How does a small protein grip a surface that is both oily and charged? This site on bacterial 2,3-diphosphoglycerate-dependent phosphoglycerate mutase mixes aromatic rings, which favor burial, with lysines and arginines, which need water or polar partners.

The target sequence is: MRHGRTDWNDQKRLQGQTDIPLNDTGREMAAEAGKRYADVPFDVCWCSPLVRAKETAELLLSGRDVPIHFDDRLKEVAFGEYEGIANSFQIPNCPVNEFFFHPEEYTTAVPGGENVNELLARTGSFYREVIVPLIEEGKNVLIVGHGAMNMSMICNVWELPTKDFWKTGIENCKLIRLL

The starting design, a helical minibinder of 77 residues, is: MITAAEAYDDLKDIIEDIQNGKFQPELYSEMADEMLEYFKENNPAAYRILAQVKEIDIYDEDAWLDIIADVVHEELA

Backbone model:
Amino acid sequence: MRHGRTDWNDQKRLQGQTDIPLNDTGREMAAEAGKRYADVPFDVCWCSPLVRAKETAELLLSGRDVPIHFDDRLKEVAFGEYEGIANSFQIPNCPVNEFFFHPEEYTTAVPGGENVNELLARTGSFYREVIVPLIEEGKNVLIVGHGAMNMSMICNVWELPTKDFWKTGIENCKLIRLL
Amino acid sequence: MITAAEAYDDLKDIIEDIQNGKFQPELYSEMADEMLEYFKENNPAAYRILAQVKEIDIYDEDAWLDIIADVVHEELA
Repeated sequence: MRHGRTDWNDQKRLQGQTDIPLNDTGREMAAEAGKRYADVPFDVCWCSPLVRAKETAELLLSGRDVPIHFDDRLKEVAFGEYEGIANSFQIPNCPVNEFFFHPEEYTTAVPGGENVNELLARTGSFYREVIVPLIEEGKNVLIVGHGAMNMSMICNVWELPTKDFWKTGIENCKLIRLL
Repeated sequence: MITAAEAYDDLKDIIEDIQNGKFQPELYSEMADEMLEYFKENNPAAYRILAQVKEIDIYDEDAWLDIIADVVHEELA
């Protein structure tokens, strides 16, 4: 599940690993998702340690007996020096737009950022080391994270080529079943 | 109805067209009709943003770029 809304979502700003909290709308969305998915069985949650994902998981699972674990491999893609820029899709030749429109060509990170292969590697490592054993135990696992991180997880689980990275769509606080 | 992949490609193609000095508003209006059908069920927030193209002058290039970029932000960022 992708985290709830933040002020940087509303301002059209790239967030990356900048620790922006949920706004009031985002907290309402997470609480409403908790009601919407109340009957979905979860045995365990693995969550990004970024505060917007942590708050989403806590509100989503409020009143439920579901343990929440954190792993740094579930953080959003780092955009480095481009974190906080507004309206990147309107800026001609903005280097981070390569990741959104030509992800298979995003093999050189912006300064302080990550490329697509680095993101796929850390979420792939998490999938094999944490998720696969839990699935083999018959556990229902909830993952709470971010837009690019969740898409990289889908690419690892469904073995999608990098050119198809964005082709499943994302919505805040929407549950997507992988397995 | 179009797929999530087709909706993504349509949004990308419109932005890249405009940024490369290509502007085909009649085509974008047809693409928008298909995308609106997809987003109505799959992302109501993106649907409300994209629906604004029905109220603009379709030959207003800046209005197209603003609306489509906002849809991409809602969908991806």

All structures and outcomes here are model predictions, not experimental results. Each variant is made from, and compared with, the best design so far, called the baseline.

Q: Binder Ala4 rests against target Thr168, and binder Asp66 hydrogen-bonds to target Gln90. Do Ala4Leu and Asp66Arg make a weaker binder?

A: Not weaker; it is predicted to be stronger, and both mutations enter the baseline. Leu4 still meets Thr168, while Arg66 only grazes Gln90, which binder Leu65 now contacts. Leucine may bury more surface, but neither mutation can be credited alone.

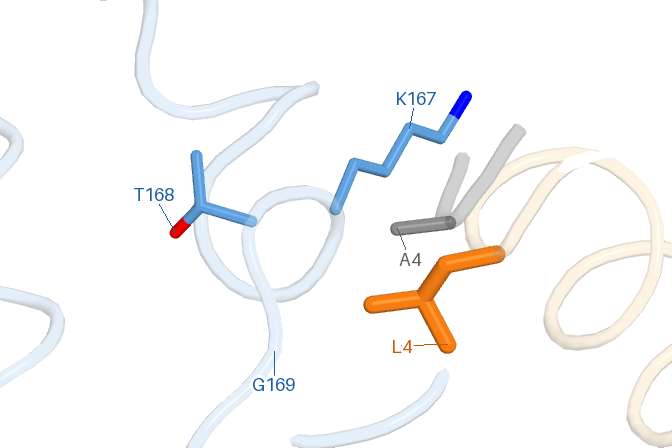
Ala4Leu beside target Lys167, Thr168 and Gly169, with the old side chain gray, the new one orange and target residues blue. Throughout, dashed lines are the polar contacts of just the one model drawn; the text follows the consensus of the predictions, so the two can differ.

Q: Binder Gln19 hydrogen-bonds to the backbone of target Phe89, and binder Ala69 lies against target Phe89 and Gln90. Would Gln19Ser with Ala69Val be a stronger or weaker candidate?

A: Far weaker, the prediction suggests, so the baseline stays. No reliable binding arrangement emerges. Serine may be too short for the hydrogen bond, or valine too bulky for the space.

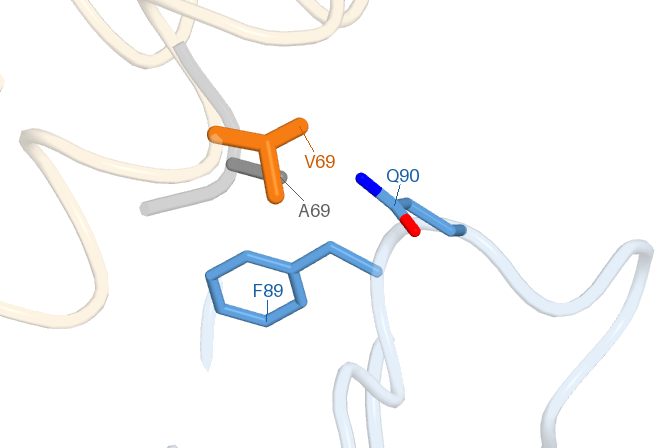
Ala69Val beside target Phe89 and Gln90.

Q: Binder Asp70 touches target Lys12, and the backbone of the binder's terminal Ala77 hydrogen-bonds to target Arg2 and Asn9. Should we expect Asp70Gln with Ala77Asp to leave binding intact, or change it?

A: Expect a change for the worse. Asp77 keeps those bonds and adds a salt bridge to Arg2, but Gln70 scarcely reaches target Lys12. The new bridge may not repay the cost of stripping water from a carboxylate, though either mutation could be responsible.

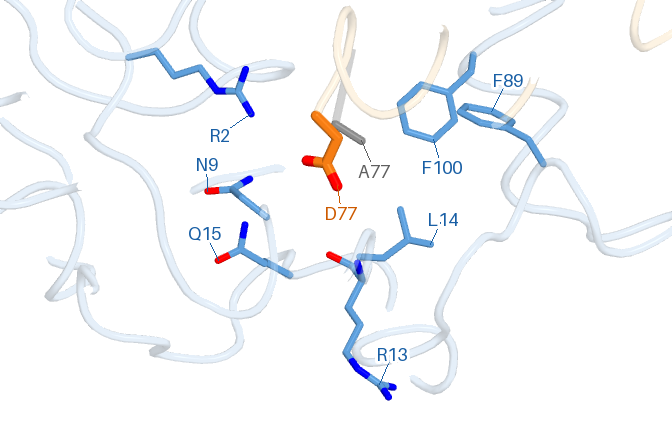
Ala77Asp among target residues including Arg2, Asn9, Phe89 and Phe100.

Q: Glu16, on the binder's first helix, hydrogen-bonds to target His102. Does Glu16Lys improve affinity?

A: No, predicted affinity drops. Lysine also bonds to His102, so the contacts do not explain the loss. Perhaps the charge reversal is unwelcome near a site already rich in positive groups.

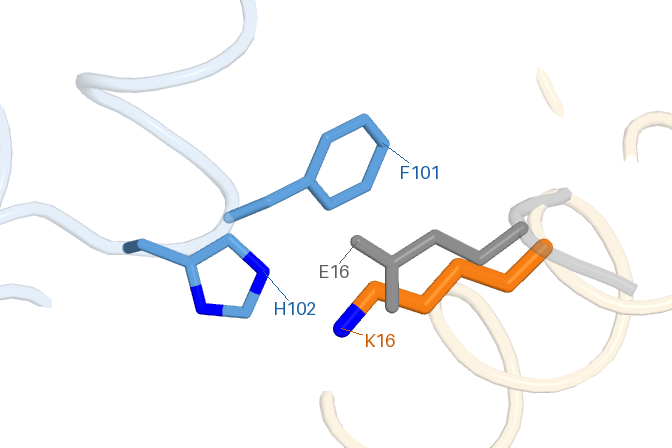
Glu16Lys beside target Phe101 and His102.

Q: The binder's own Lys12, on the same helix, lies against target Phe101. What does Lys12Tyr do to affinity?

A: It sharply lowers predicted affinity, and the binder cannot be placed with confidence. Pairing aromatic rings is often favorable, but a rigid ring may not fit where a flexible chain does.

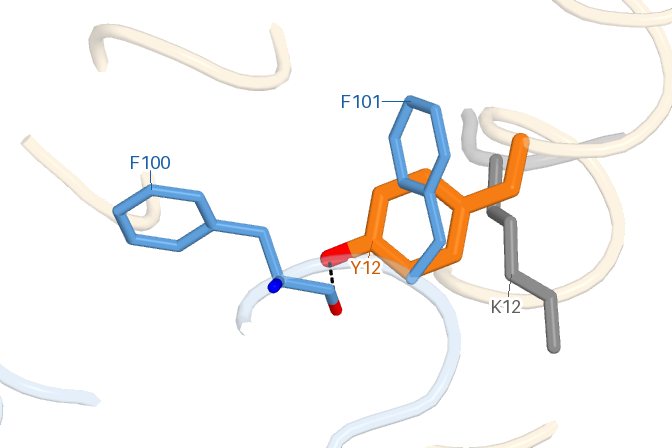
Lys12Tyr beside target Phe100 and Phe101.

Q: Binder Ala77 holds target Arg2 and Asn9 through its backbone. Does Ala77Glu cost us anything?

A: Yes, modelled binding weakens. Glu77 keeps only the bond to Arg2 and sits near target Glu76, which probably repels it. Both variants with an acidic side chain here fall below the baseline.

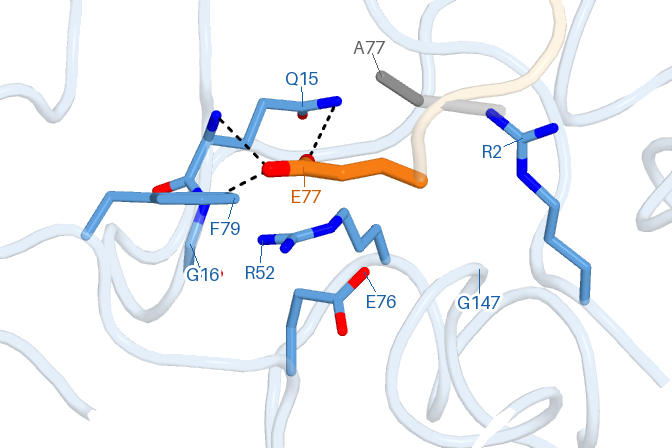
Ala77Glu, with the old binder laid onto the new pose, near target residues including Arg2, Arg52 and Glu76.

Q: Leu4, near the start of the binder's first helix, touches target Thr168. Does Leu4Phe make a weaker binder?

A: It is predicted to be far stronger, in fact, and becomes the baseline. Phe4 spreads across target Lys167, Thr168 and Gly169. A broad, flat ring probably covers this stretch better than leucine does, especially where glycine leaves the backbone accessible.

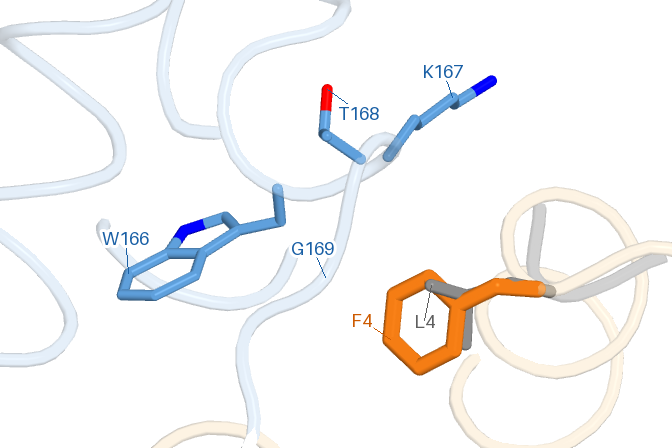
Leu4Phe beside target Trp166, Lys167, Thr168 and Gly169.

Q: On the binder's fourth helix, His73 contacts target Lys12, Arg13 and Phe89, while Leu76 meets target Phe100 and Trp166. Would His73Arg with Leu76Glu be a stronger or weaker candidate?

A: Much weaker, by the prediction. Arg73 loses Arg13 and gains a hydrogen bond to target Ser88, while the binder's new Glu76 stays against both rings. Burying a charge there is probably costly, although this pair does not isolate the cause.

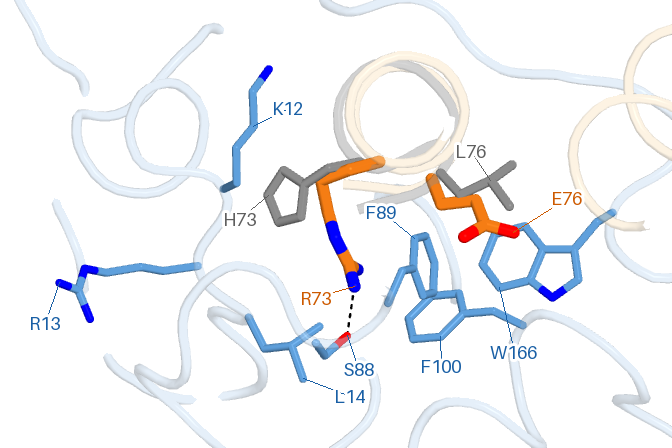
His73Arg and Leu76Glu near target residues including Lys12, Ser88, Phe89, Phe100 and Trp166.

Q: Asn42, on the binder's second helix, just brushes target Glu171, and binder Asp70 rests on target Lys12. Should Asn42Lys with Asp70Leu leave binding intact, or change it?

A: Predicted binding changes greatly for the worse, leaving no trustworthy structure to inspect. Removing an acid beside the target's lysine may hurt, but the two effects cannot be separated.

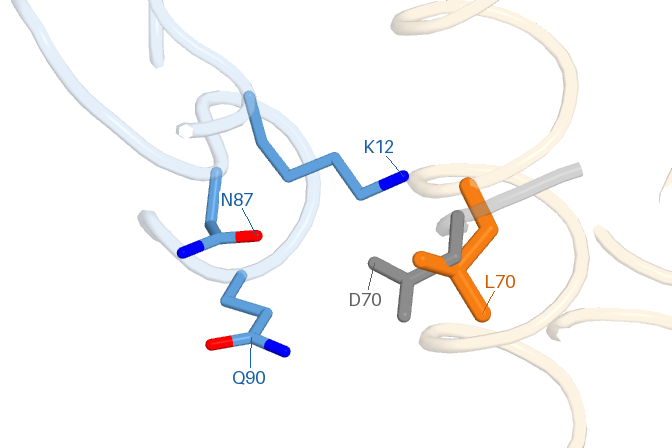
Asp70Leu beside target Lys12, Asn87 and Gln90.

Q: Binder Tyr8 hydrogen-bonds to the backbone of target Phe100 and leans on Trp166 and Lys167, while Ile49, on the binder's third helix, hardly reaches target Lys12. Does Tyr8Glu with Ile49Gln improve affinity?

A: No, computed affinity drops steeply. Glu8 retains only the Trp166 contact, and Gln49 has no lasting target partner. Losing tyrosine's ring and hydroxyl seems the likelier cause, though Gln49 may contribute.

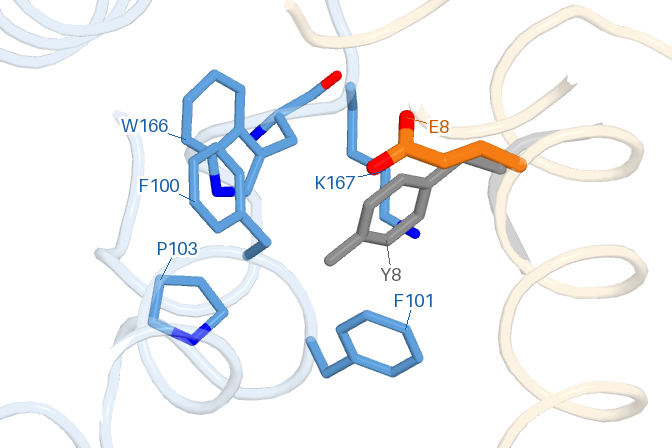
Tyr8Glu among target Phe100, Phe101, Pro103, Trp166 and Lys167.

Q: Binder Lys12 contacts target Phe101 in this baseline too. What does Lys12Ser do to affinity?

A: It lowers predicted affinity greatly. Serine still touches Phe101, so that contact alone explains little. Its short side chain presumably covers less of the ring, and it lacks lysine's charge.

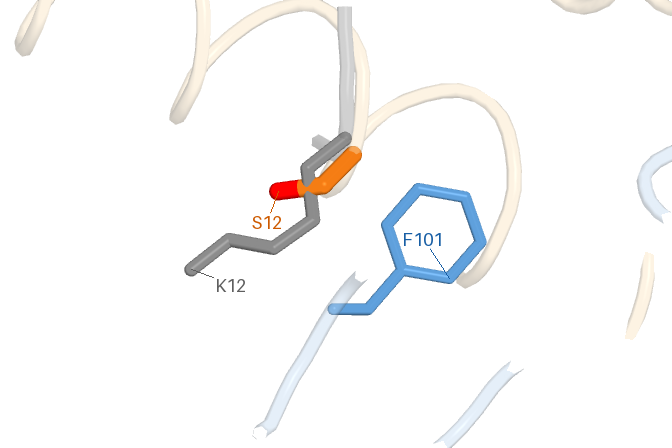
Lys12Ser beside target Phe101.

Q: Ala69, on the binder's fourth helix, now sits against target Phe89. Does Ala69Asn cost us anything?

A: Yes, a great deal of predicted binding. Asn69 touches target Asn87, Phe89 and Gln90, hydrogen-bonding to Asn87 and the Phe89 backbone, but several contacts along the same helix disappear. A larger side chain may shift the helix, which would also fit the variant containing Ala69Val.

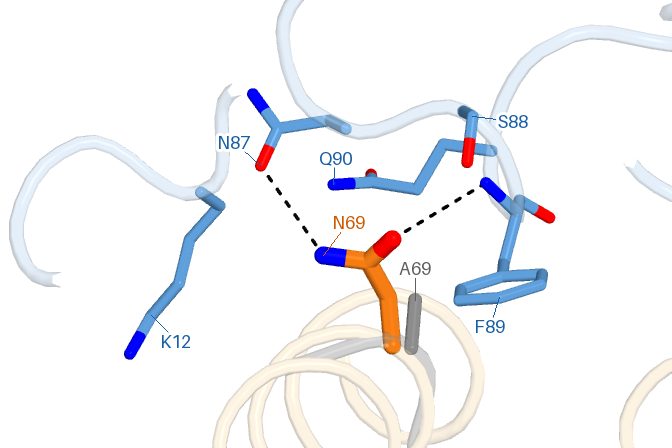
Ala69Asn among target Lys12, Asn87, Ser88, Phe89 and Gln90.

Q: Binder Glu74, farther along that helix, forms a salt bridge with target Arg5. Does Glu74Trp make a weaker binder?

A: Yes, a far weaker one in the model. Tryptophan lies against Arg5, but the ring apparently cannot replace the attraction between opposite charges.

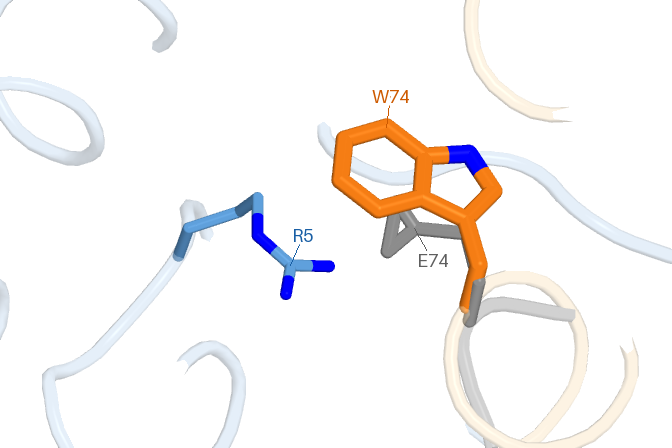
Glu74Trp beside target Arg5.

Q: Binder Val72 touches target Phe89 and Phe101. Would Val72Ser be a stronger or weaker candidate?

A: Neither; it is predicted to be about equivalent, and the baseline keeps valine. Serine holds Phe89 but loses Phe101, suggesting that this particular contact contributes little.

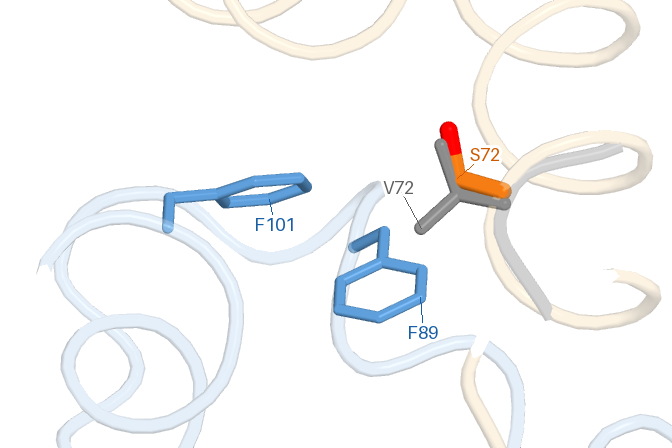
Val72Ser beside target Phe89 and Phe101.

Q: With binder Lys12 resting on target Phe101, should we expect Lys12Arg to leave binding intact, or change it?

A: Predicted binding changes for the better, and the mutation joins the baseline. Arg12 stays on Phe101, and binder Tyr8 gains a hydrogen bond to that residue's backbone. Unlike tyrosine or serine, arginine preserves a long, flexible, positive side chain, and its flat tip may suit the ring better than lysine's.

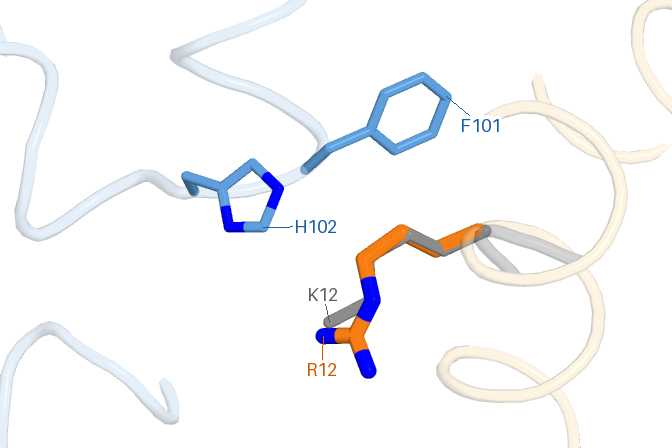
Lys12Arg beside target Phe101 and His102.

The best design overall carries Ala4Phe, Lys12Arg and Asp66Arg. It is predicted to bind far better than the start, with a confidently modelled interface.

Its sequence is: MITFAEAYDDLRDIIEDIQNGKFQPELYSEMADEMLEYFKENNPAAYRILAQVKEIDIYDEDAWLRIIADVVHEELA

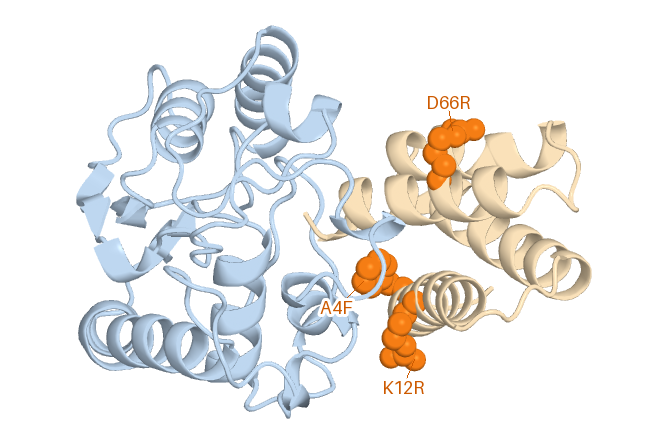
The final complex, with the target pale blue, the binder pale orange and side chains that differ from the start as orange spheres.

The predictions favor an interface carried by the binder's first and fourth helices. On the first, they favor phenylalanine at position 4, covering target Lys167 to Gly169, and a long positive side chain at 12, preferably arginine, against target Phe101. Glutamate is preferred to lysine at 16, beside target His102. On the fourth, they favor a small alanine at 69, against target Phe89, and glutamate at 74, opposite target Arg5, while 72 tolerates serine.

Paired mutations suggest, less firmly, keeping binder Tyr8 and Gln19 for their hydrogen bonds to the target backbone, Asp70 beside the target's lysine, and a nonpolar Leu76 against its rings. Binder Arg66 is carried along without a separate test. The predictions discourage tyrosine or serine at 12, extra bulk at 69, and acidic side chains at 77 and probably at 8 and 76, even where a mutation adds a hydrogen bond or salt bridge.